User: The target is an antitoxin Xre/MbcA/ParS-like toxin-binding domain-containing protein from Pseudomonadaceae, possibly just one domain of it: MVRSASEIELIKAATDLFVGDEQRTAEWLNMPAKALNGRRPINMTNSDAELRLALDLIGRLQHGIFT

The starting binder is an antibody Fv, with heavy and light chains each numbered sequentially: VH: EVQLVESGAEVKKPGSSVKVSCKASGDTSGEYFLSWVRQAPGQGLEWMGGIIPFANIVNYAQKFQGRVTITADESTSTAYMELSSLRSEDTAVYYCARRELRKSPGTPPSYVKEVWGQGTTVTVSS VL: QSALTQPASVSGSLGQSVTISCTGSSSYNIGDSVVSWYQQHPGKAPNLMIYDTNRPSGVSNRFSGSKSGNTASLTISGLQAEDEADYYCSSFFDPYTVVFGGGTKLTVL

Structure prediction before any mutation:
């Protein structure tokens, strides 16, 4: 499977959120999230605006709870 | 301000399950982290797990993995904790605790808001 | 056994200061973690007193938190009778988990 640069960036950010837990990361990336208007995080790569929304969500989670 | 009200006390037999509810009232529109924490008689606080509903994240303490299920129904502002295969050692007060997430990294930590439910006593005896 | 070590009890006289420690282990270093402090009176739910090293709105300025290396500290100055309670530290070691210390009973003499 060939991944876009946006997909690679998103997967890396989500992996950092889950501290390298690849199973948890994959599960989360594929679950619709209310914070993303019901879209799956992995599908937020069709534009820079979409990617920023998903990366901003990850950042909020990291800083609001974990750091 | 948010307030949390938990369901009433329960008496259960070993081997059964219990499901405790935690209903939020007040300004419940925020993004939050909700934990379940228990305290056996005369003992300390023990974190069981937590949920971040808006992001579809749930985490469990390893000790409880496989026995605990934490869910949230945002349409009723109610969280649930279900603990299965009950043993006498599960006799405790079960608290829910809700912490509002900071809106941005720049929000001062002094604005952290955390509220706790009144606690639900679960007694496991034969 | 808790990954966070607190003394079982501390005591201090009215008007004095006390410090309660919370130390991680080699497996649970708290230097890079958010450490919180809770006060619990008998029969009541815990109450958040310190988040990391900051005091939430509404908490008396007699309470302060600090952290150095693998040890966090709660300091209570100007001790009052109502400060007599159990105190717990907690930490996010792993973004997935929260751990509580074993608790410290504060007696005000």
């Amino acid at each position: 499977m060939v991944r876009s640069a946006s997909e690679i960036e998103l997967i890396k950010a989500a992996t950092d959120l889950f501290v390298g837990d690849e199973q948890r990361t994959a599960e989360w990336l594929n679950m619709p999230a209310k914070a993303l208007n019901g879209r799956r995080p992995i599908n937020m790569t069709n534009s820079d605006a979409e990617l920023r929304l998903a990366l901003d969500l990850i950042g909020r989670l990291q800083h609001g709870i974990f750091t | 301000e948010v307030q949390l009200v938990e369901s009433g006390a329960e008496v259960k037999k070993p081997g059964s399950s219990v499901k405790v509810s935690c209903k939020a009232s007040g300004d419940t529109s925020g993004e939050y982290f909700l934990s379940w924490v228990r305290q056996a008689p005369g003992q300390g606080l023990e974190w069981m797990g937590g949920i971040i509903p808006f992001a579809n994240i749930v985490n469990y303490a390893q000790k409880f993995q496989g026995r605990v299920t934490i869910t949230a129904d945002e349409s009723t502002s109610t969280a649930y904790m279900e603990l299965s295969s009950l043993r006498s050692e599960d006799t405790a007060v079960y608290y829910c605790a809700r912490r509002e997430l900071r809106k941005s990294p720049g929000t001062p930590p002094s604005y952290v808001k955390e509220v706790w439910g009144q606690g639900t006593t679960v007694t496991v005896s034969s | 056994q808790s990954a966070l070590t607190q003394p079982a009890s501390v005591s201090g006289s009215l008007g004095q200061s006390v410090t309660i420690s919370c130390t991680g282990s080699s497996s649970y270093n708290i230097g890079d973690s958010v450490v919180s402090w809770y006060q619990q009176h008998p029969g009541k739910a815990p109450n958040l007193m310190i988040y990391d090293t900051n005091r939430p709105s509404g908490v008396s300025n007699r309470f302060s938190g600090s952290k150095s290396g693998n040890t966090a500290s709660l300091t209570i100055s100007g001790l009052q009778a109502e400060d007599e309670a159990d105190y717990y530290c907690s930490s996010f070691f792993d973004p997935y988990t929260v751990v509580f210390g074993g608790g410290t009973k504060l007696t005000v003499l």

Where does it sit?

Reply: On a largely helical site. Every structure and outcome here is a computed prediction, and none is measured. Heavy CDR-H2 covers the target's hydrophobic Phe18, Trp28 and Leu61 and hydrogen bonds to its loop at Pro32, Lys34 and Ala35. Heavy Glu31 and Glu74 form salt bridges with target Arg60 and Lys34, respectively. Heavy CDR-H3 and light CDR-L3 converge around target Ile65.

User: Heavy Asn56 rests against target Met31 and hydrogen bonds to the Pro32 backbone. What does N56L do?

Reply: It gives a poorer predicted binder, so the start remains the running best. No reliable pose emerges. Leucine's side chain cannot make that hydrogen bond, which may explain the loss.

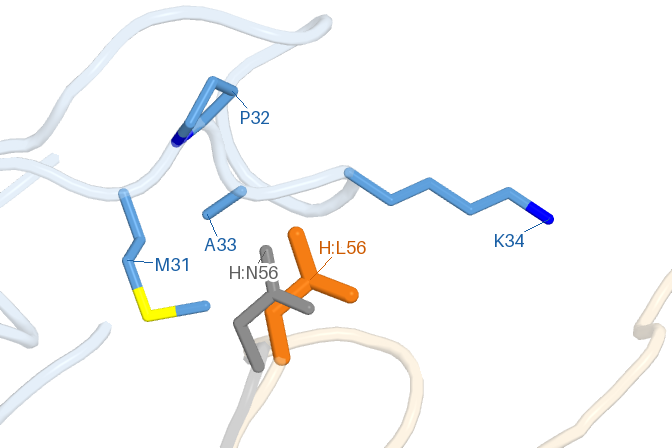
Heavy N56L, with the old side chain gray, the new one orange, and target Met31 through Lys34 blue. In every panel, a dashed line is a polar contact in that particular model; the discussion ignores those that don't recur across predictions.

User: Heavy Phe54 pairs its backbone with target Lys34 and Ala35 and touches Ala35, Leu57 and Leu61. Light Pro95 meets target Val19 and Phe66. What about heavy F54V with light P95L?

Reply: Predicted binding is about the same, and neither change is kept. Valine retains the backbone bonds and leans on target Lys34, leucine reaches target Leu17, and heavy Ile57 loses target Trp28. Gains and losses may cancel.

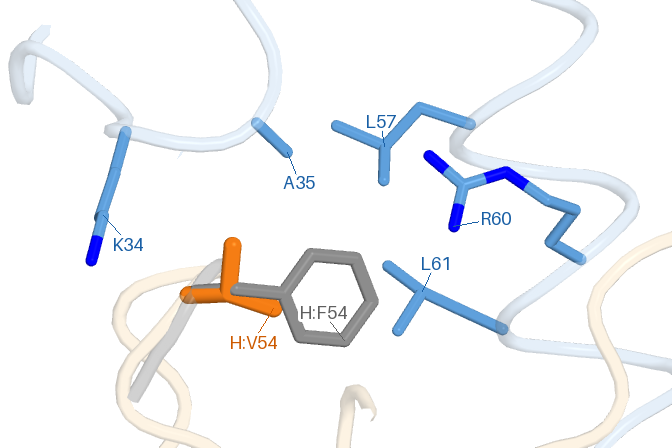
Heavy F54V beside target Lys34, Ala35, Leu57 and Leu61.

User: Light Tyr51, in the framework, grazes target Gly64. How does Y51F fare?

Reply: It is a comparable predicted binder and is set aside. Phenylalanine has no lasting target contact, and the hydroxyl seems to matter little here.

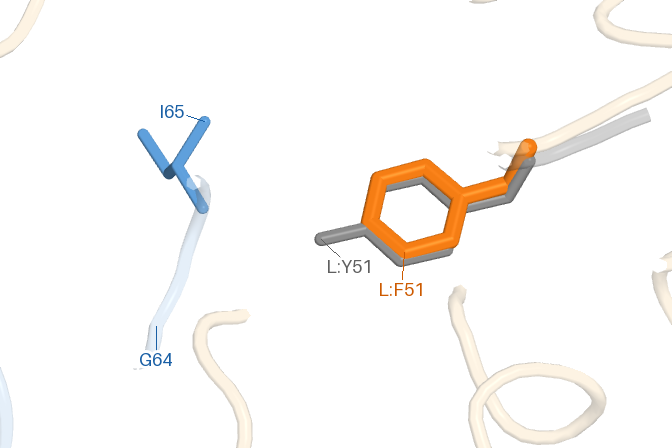
Light Y51F near target Gly64 and Ile65.

User: Heavy Ile57 lies against target Phe18, Trp28 and Leu61, and light Tyr96 also meets Phe18. What if heavy I57E and light Y96F come together?

Reply: The variant is a poorer predicted binder, and both changes are dropped. Its placement on the target is uncertain. Burying a charged glutamate in a hydrophobic patch is a plausible cause, though the pair does not isolate it.

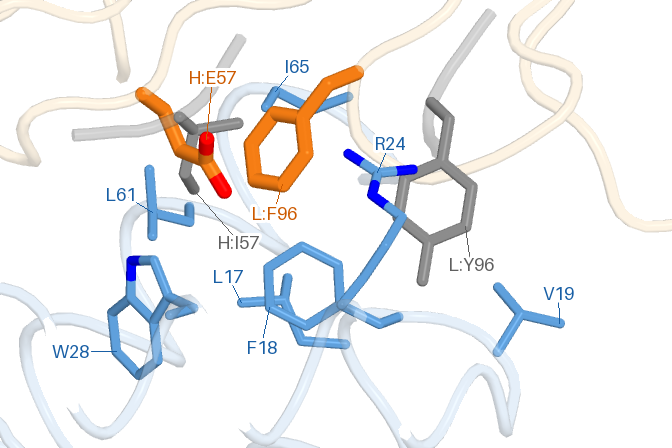
Heavy I57E and light Y96F with target Phe18, Trp28 and Leu61.

User: And light F92W, where phenylalanine contacts target Ile65?

Reply: Predicted binding holds level, so light Phe92 stays. Tryptophan makes no persistent contact, suggesting that this packing contributes little in this design.

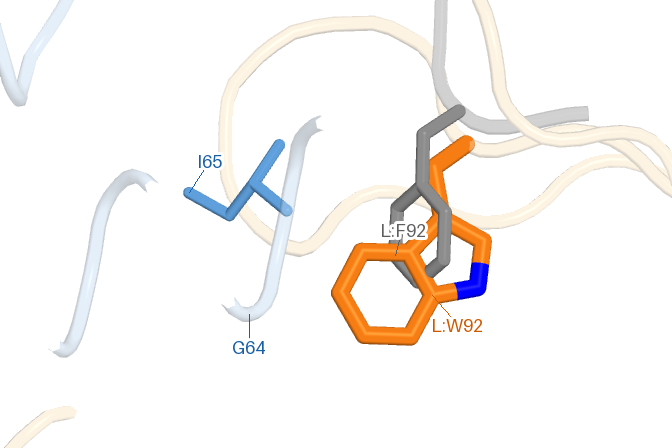
Light F92W near target Gly64 and Ile65.

User: What does light Y96V do, replacing the ring that meets target Phe18?

Reply: It yields a similar predicted binder and is not adopted. Valine only brushes target Arg24, and heavy Ile52 loses target Ile65. A ring appears dispensable at this point.

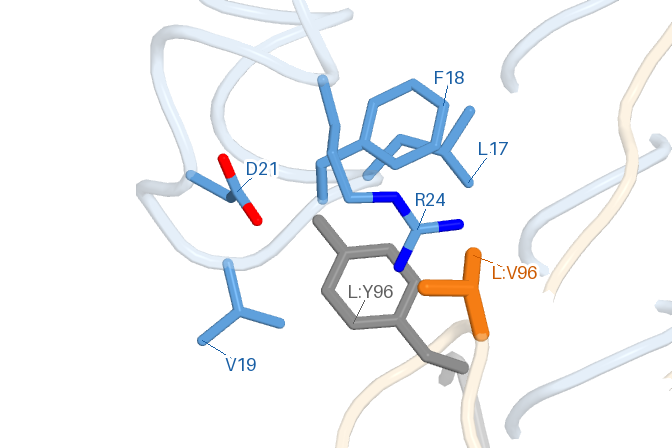
Light Y96V with target Phe18, Val19 and Arg24.

User: Heavy Ala55 touches target Leu61 and hydrogen bonds through its backbone to Trp28, while heavy Ile57 covers both and Phe18. What about A55L with I57K?

Reply: A poorer predicted binder results, leaving the running best as it is. There is no dependable pose to inspect. Leucine may crowd a tight space, or lysine's charge may suit the hydrophobic patch badly.

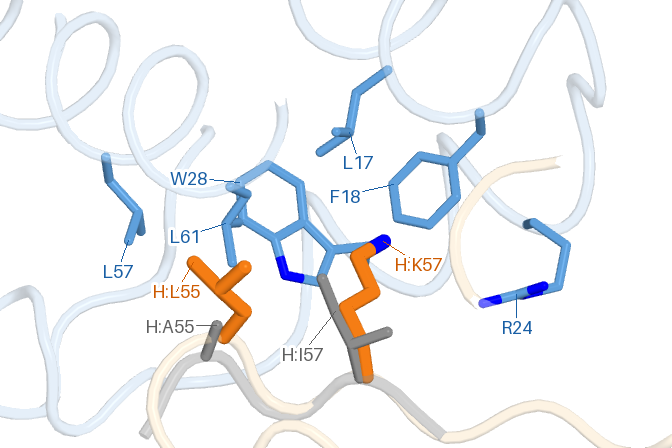
Heavy A55L and I57K laid onto the earlier pose, with target Phe18, Trp28 and Leu61.

User: Light Asp94 makes only glancing contact with target Val19. What happens with D94R?

Reply: This is a far better predicted binder and becomes the running best. Arginine hydrogen bonds to the backbone of target Asp16 and lies against Gln62. Its length and hydrogen bond donors probably let it engage groups that aspartate cannot.

Other contacts shift too. Light Tyr96 gains a hydrogen bond to the target Leu61 backbone, and heavy Phe54 trades packing against target Leu61 for Lys34. Heavy Ile52 loses target Ile65, and light Pro95 loses target Phe66.

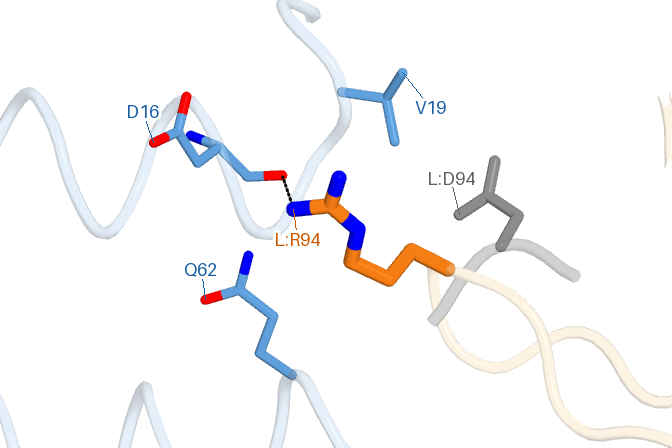
Light D94R with target Asp16, Val19 and Gln62, the old binder laid onto the new pose.

User: Heavy Gly106 in CDR-H3 has no regular target contact. What does G106N do?

Reply: It leaves predicted binding much as it is and is not kept. Asparagine finds no partner either, which may be why. Elsewhere, heavy Ile52 regains target Ile65, while heavy Phe54 stops packing against target Lys34.

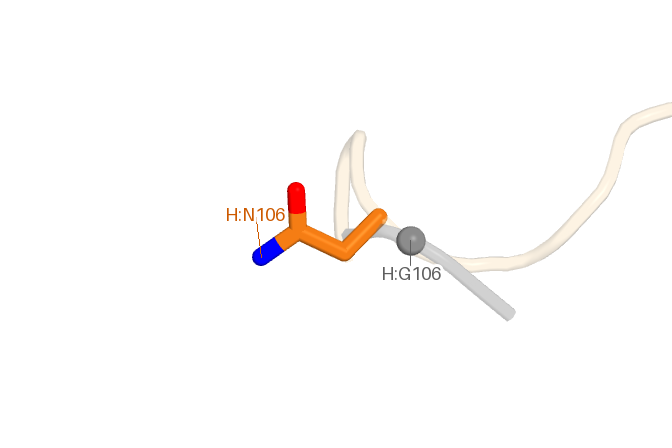
Heavy G106N, with no target residue near enough to draw.

User: How about heavy L101M, where leucine sits against target Ile65 and Phe66?

Reply: The variant is about as good a predicted binder as the running best, so leucine stays. Methionine touches target Leu61, Gly64 and Ile65, and heavy Phe54 loses its packing against target Lys34. Either hydrophobic side chain seems to serve.

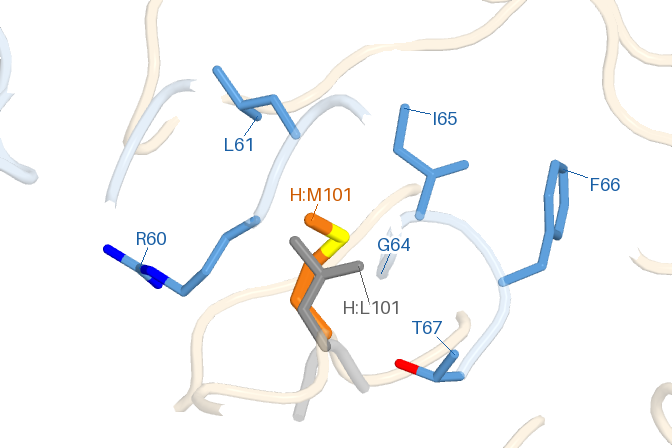
Heavy L101M with target Leu61, Gly64, Ile65 and Phe66.

User: Heavy Phe54 now rests on target Lys34 and Ala35 and bonds to their backbone. What comes of F54Y?

Reply: A better predicted binder, which takes over as the running best. Tyrosine keeps the same bonds and packing, so the contacts do not explain the gain. Its hydroxyl might suit a partly exposed position.

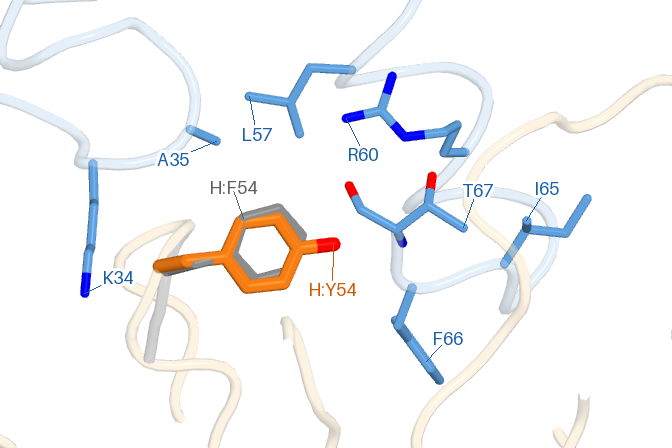
Heavy F54Y with target Lys34, Ala35, Leu57 and Arg60.

User: Heavy Asn59 skims target Arg24, and heavy Arg102 now just reaches target Ile65 and Thr67. What about N59V with R102M?

Reply: Together they make a poorer predicted binder and are discarded. Valine still skims target Arg24, and methionine settles against target Thr67. Losing two polar side chains may cost favorable electrostatics, but the contacts give no clear cause, and neither change can be singled out.

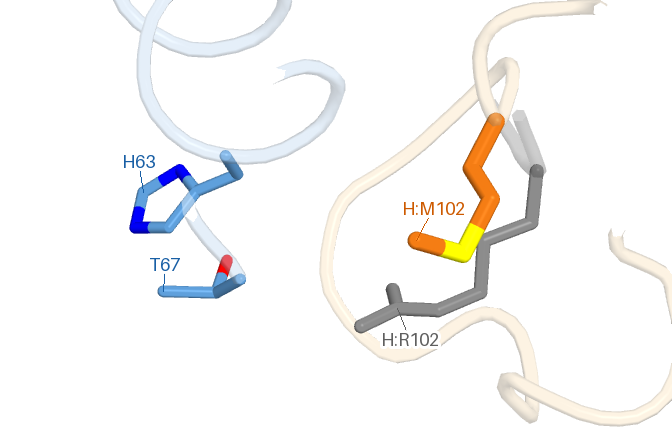
Heavy R102M with target His63 and Thr67, the old binder laid onto the new pose.

User: Heavy Tyr54 holds target Lys34 and Ala35 through packing and backbone bonds. How does Y54I compare?

Reply: It is a poorer predicted binder, so tyrosine remains. Isoleucine makes the same contacts, leaving the difference unexplained. Loss of the ring alone is a doubtful reason, since the earlier variant containing valine matches its phenylalanine parent. The advantage may be particular to tyrosine.

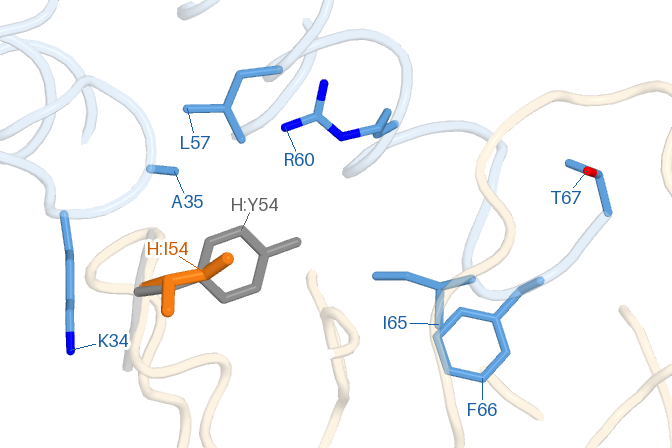
Heavy Y54I with target Lys34, Ala35, Leu57 and Arg60.

User: Light Asp32 has no stable target contact, and light Tyr96 now lies against target Leu17 and Leu61. What do D32S and Y96F do together?

Reply: They give a better predicted binder, and both enter the running best. Serine also lacks a stable contact. Phenylalanine keeps both leucines and adds target Phe18, while light Arg94 gains a hydrogen bond to target Gln62. A fully nonpolar ring may fit this patch more closely, but removing the aspartate's charge could also contribute. The earlier loss involving light Y96F may therefore reflect its partner, heavy I57E.

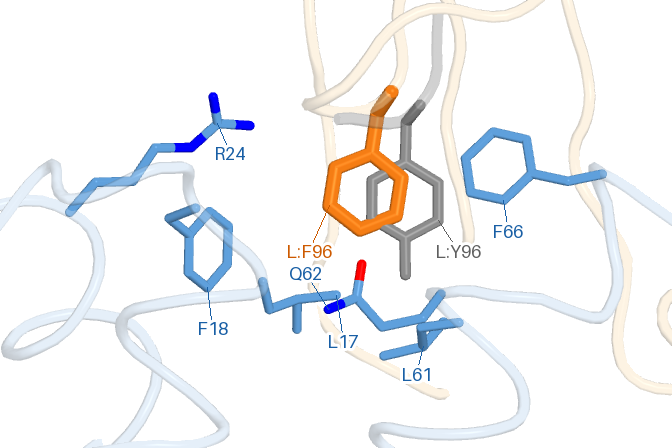
Light Y96F with target Leu17, Phe18, Leu61 and Gln62.

User: Light Arg94 now forms a salt bridge with target Asp16, hydrogen bonds to that residue's backbone and to Gln62, and touches Val19 and Phe66. What about R94E?

Reply: The variant is a poorer predicted binder, and arginine is retained. Glutamate keeps only the contact with target Phe66. Like the original aspartate, it lacks arginine's donors and may be repelled by target Asp16.

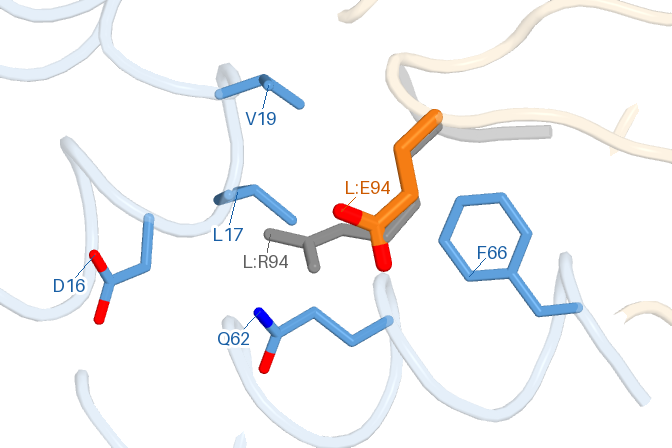
Light R94E with target Asp16, Val19, Gln62 and Phe66.

User: Which design is best overall?

Reply: The one carrying heavy F54Y and light D32S, D94R and Y96F. It is a far better predicted binder than the start, with a confidently modelled interface. Its sequence is: VH: EVQLVESGAEVKKPGSSVKVSCKASGDTSGEYFLSWVRQAPGQGLEWMGGIIPYANIVNYAQKFQGRVTITADESTSTAYMELSSLRSEDTAVYYCARRELRKSPGTPPSYVKEVWGQGTTVTVSS VL: QSALTQPASVSGSLGQSVTISCTGSSSYNIGSSVVSWYQQHPGKAPNLMIYDTNRPSGVSNRFSGSKSGNTASLTISGLQAEDEADYYCSSFFRPFTVVFGGGTKLTVL

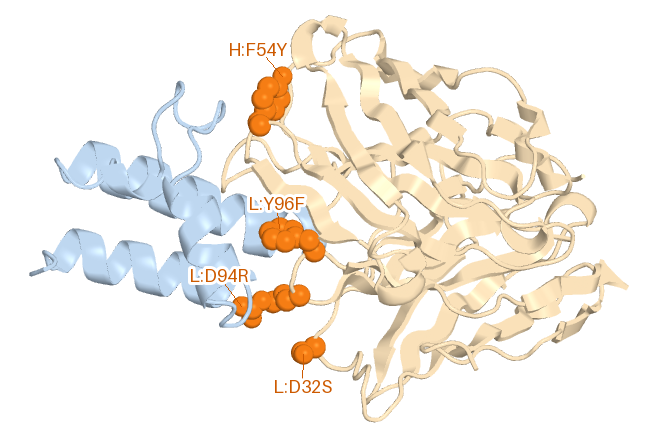
The final complex, target pale blue and binder pale orange, with side chains that differ from the start as orange spheres.

User: What does this target want from a binder?

Reply: The predictions most clearly favor arginine at light 94, a long, positive side chain that reaches target Asp16 and Gln62. They also favor tyrosine at heavy 54, where the backbone pairs with target Lys34 and Ala35, and hydrogen-bonding asparagine at heavy 56.

Nonpolar side chains carry the modelled core. Heavy Ile52, Ala55 and Ile57 and light Phe96 cover target Leu17, Phe18, Trp28 and Leu61, although the gain with light Phe96 appears only alongside light Ser32. Heavy 101 accepts leucine or methionine against target Ile65. Heavy Glu31 and Glu74 keep their salt bridges, but no variant tests them.

The predictions argue against an acid at light 94, leucine at heavy 56, and isoleucine in place of heavy Tyr54. Less certainly, because the changes come in pairs, they disfavor a charge at heavy 57, extra bulk at heavy 55, and making heavy 59 and 102 both nonpolar.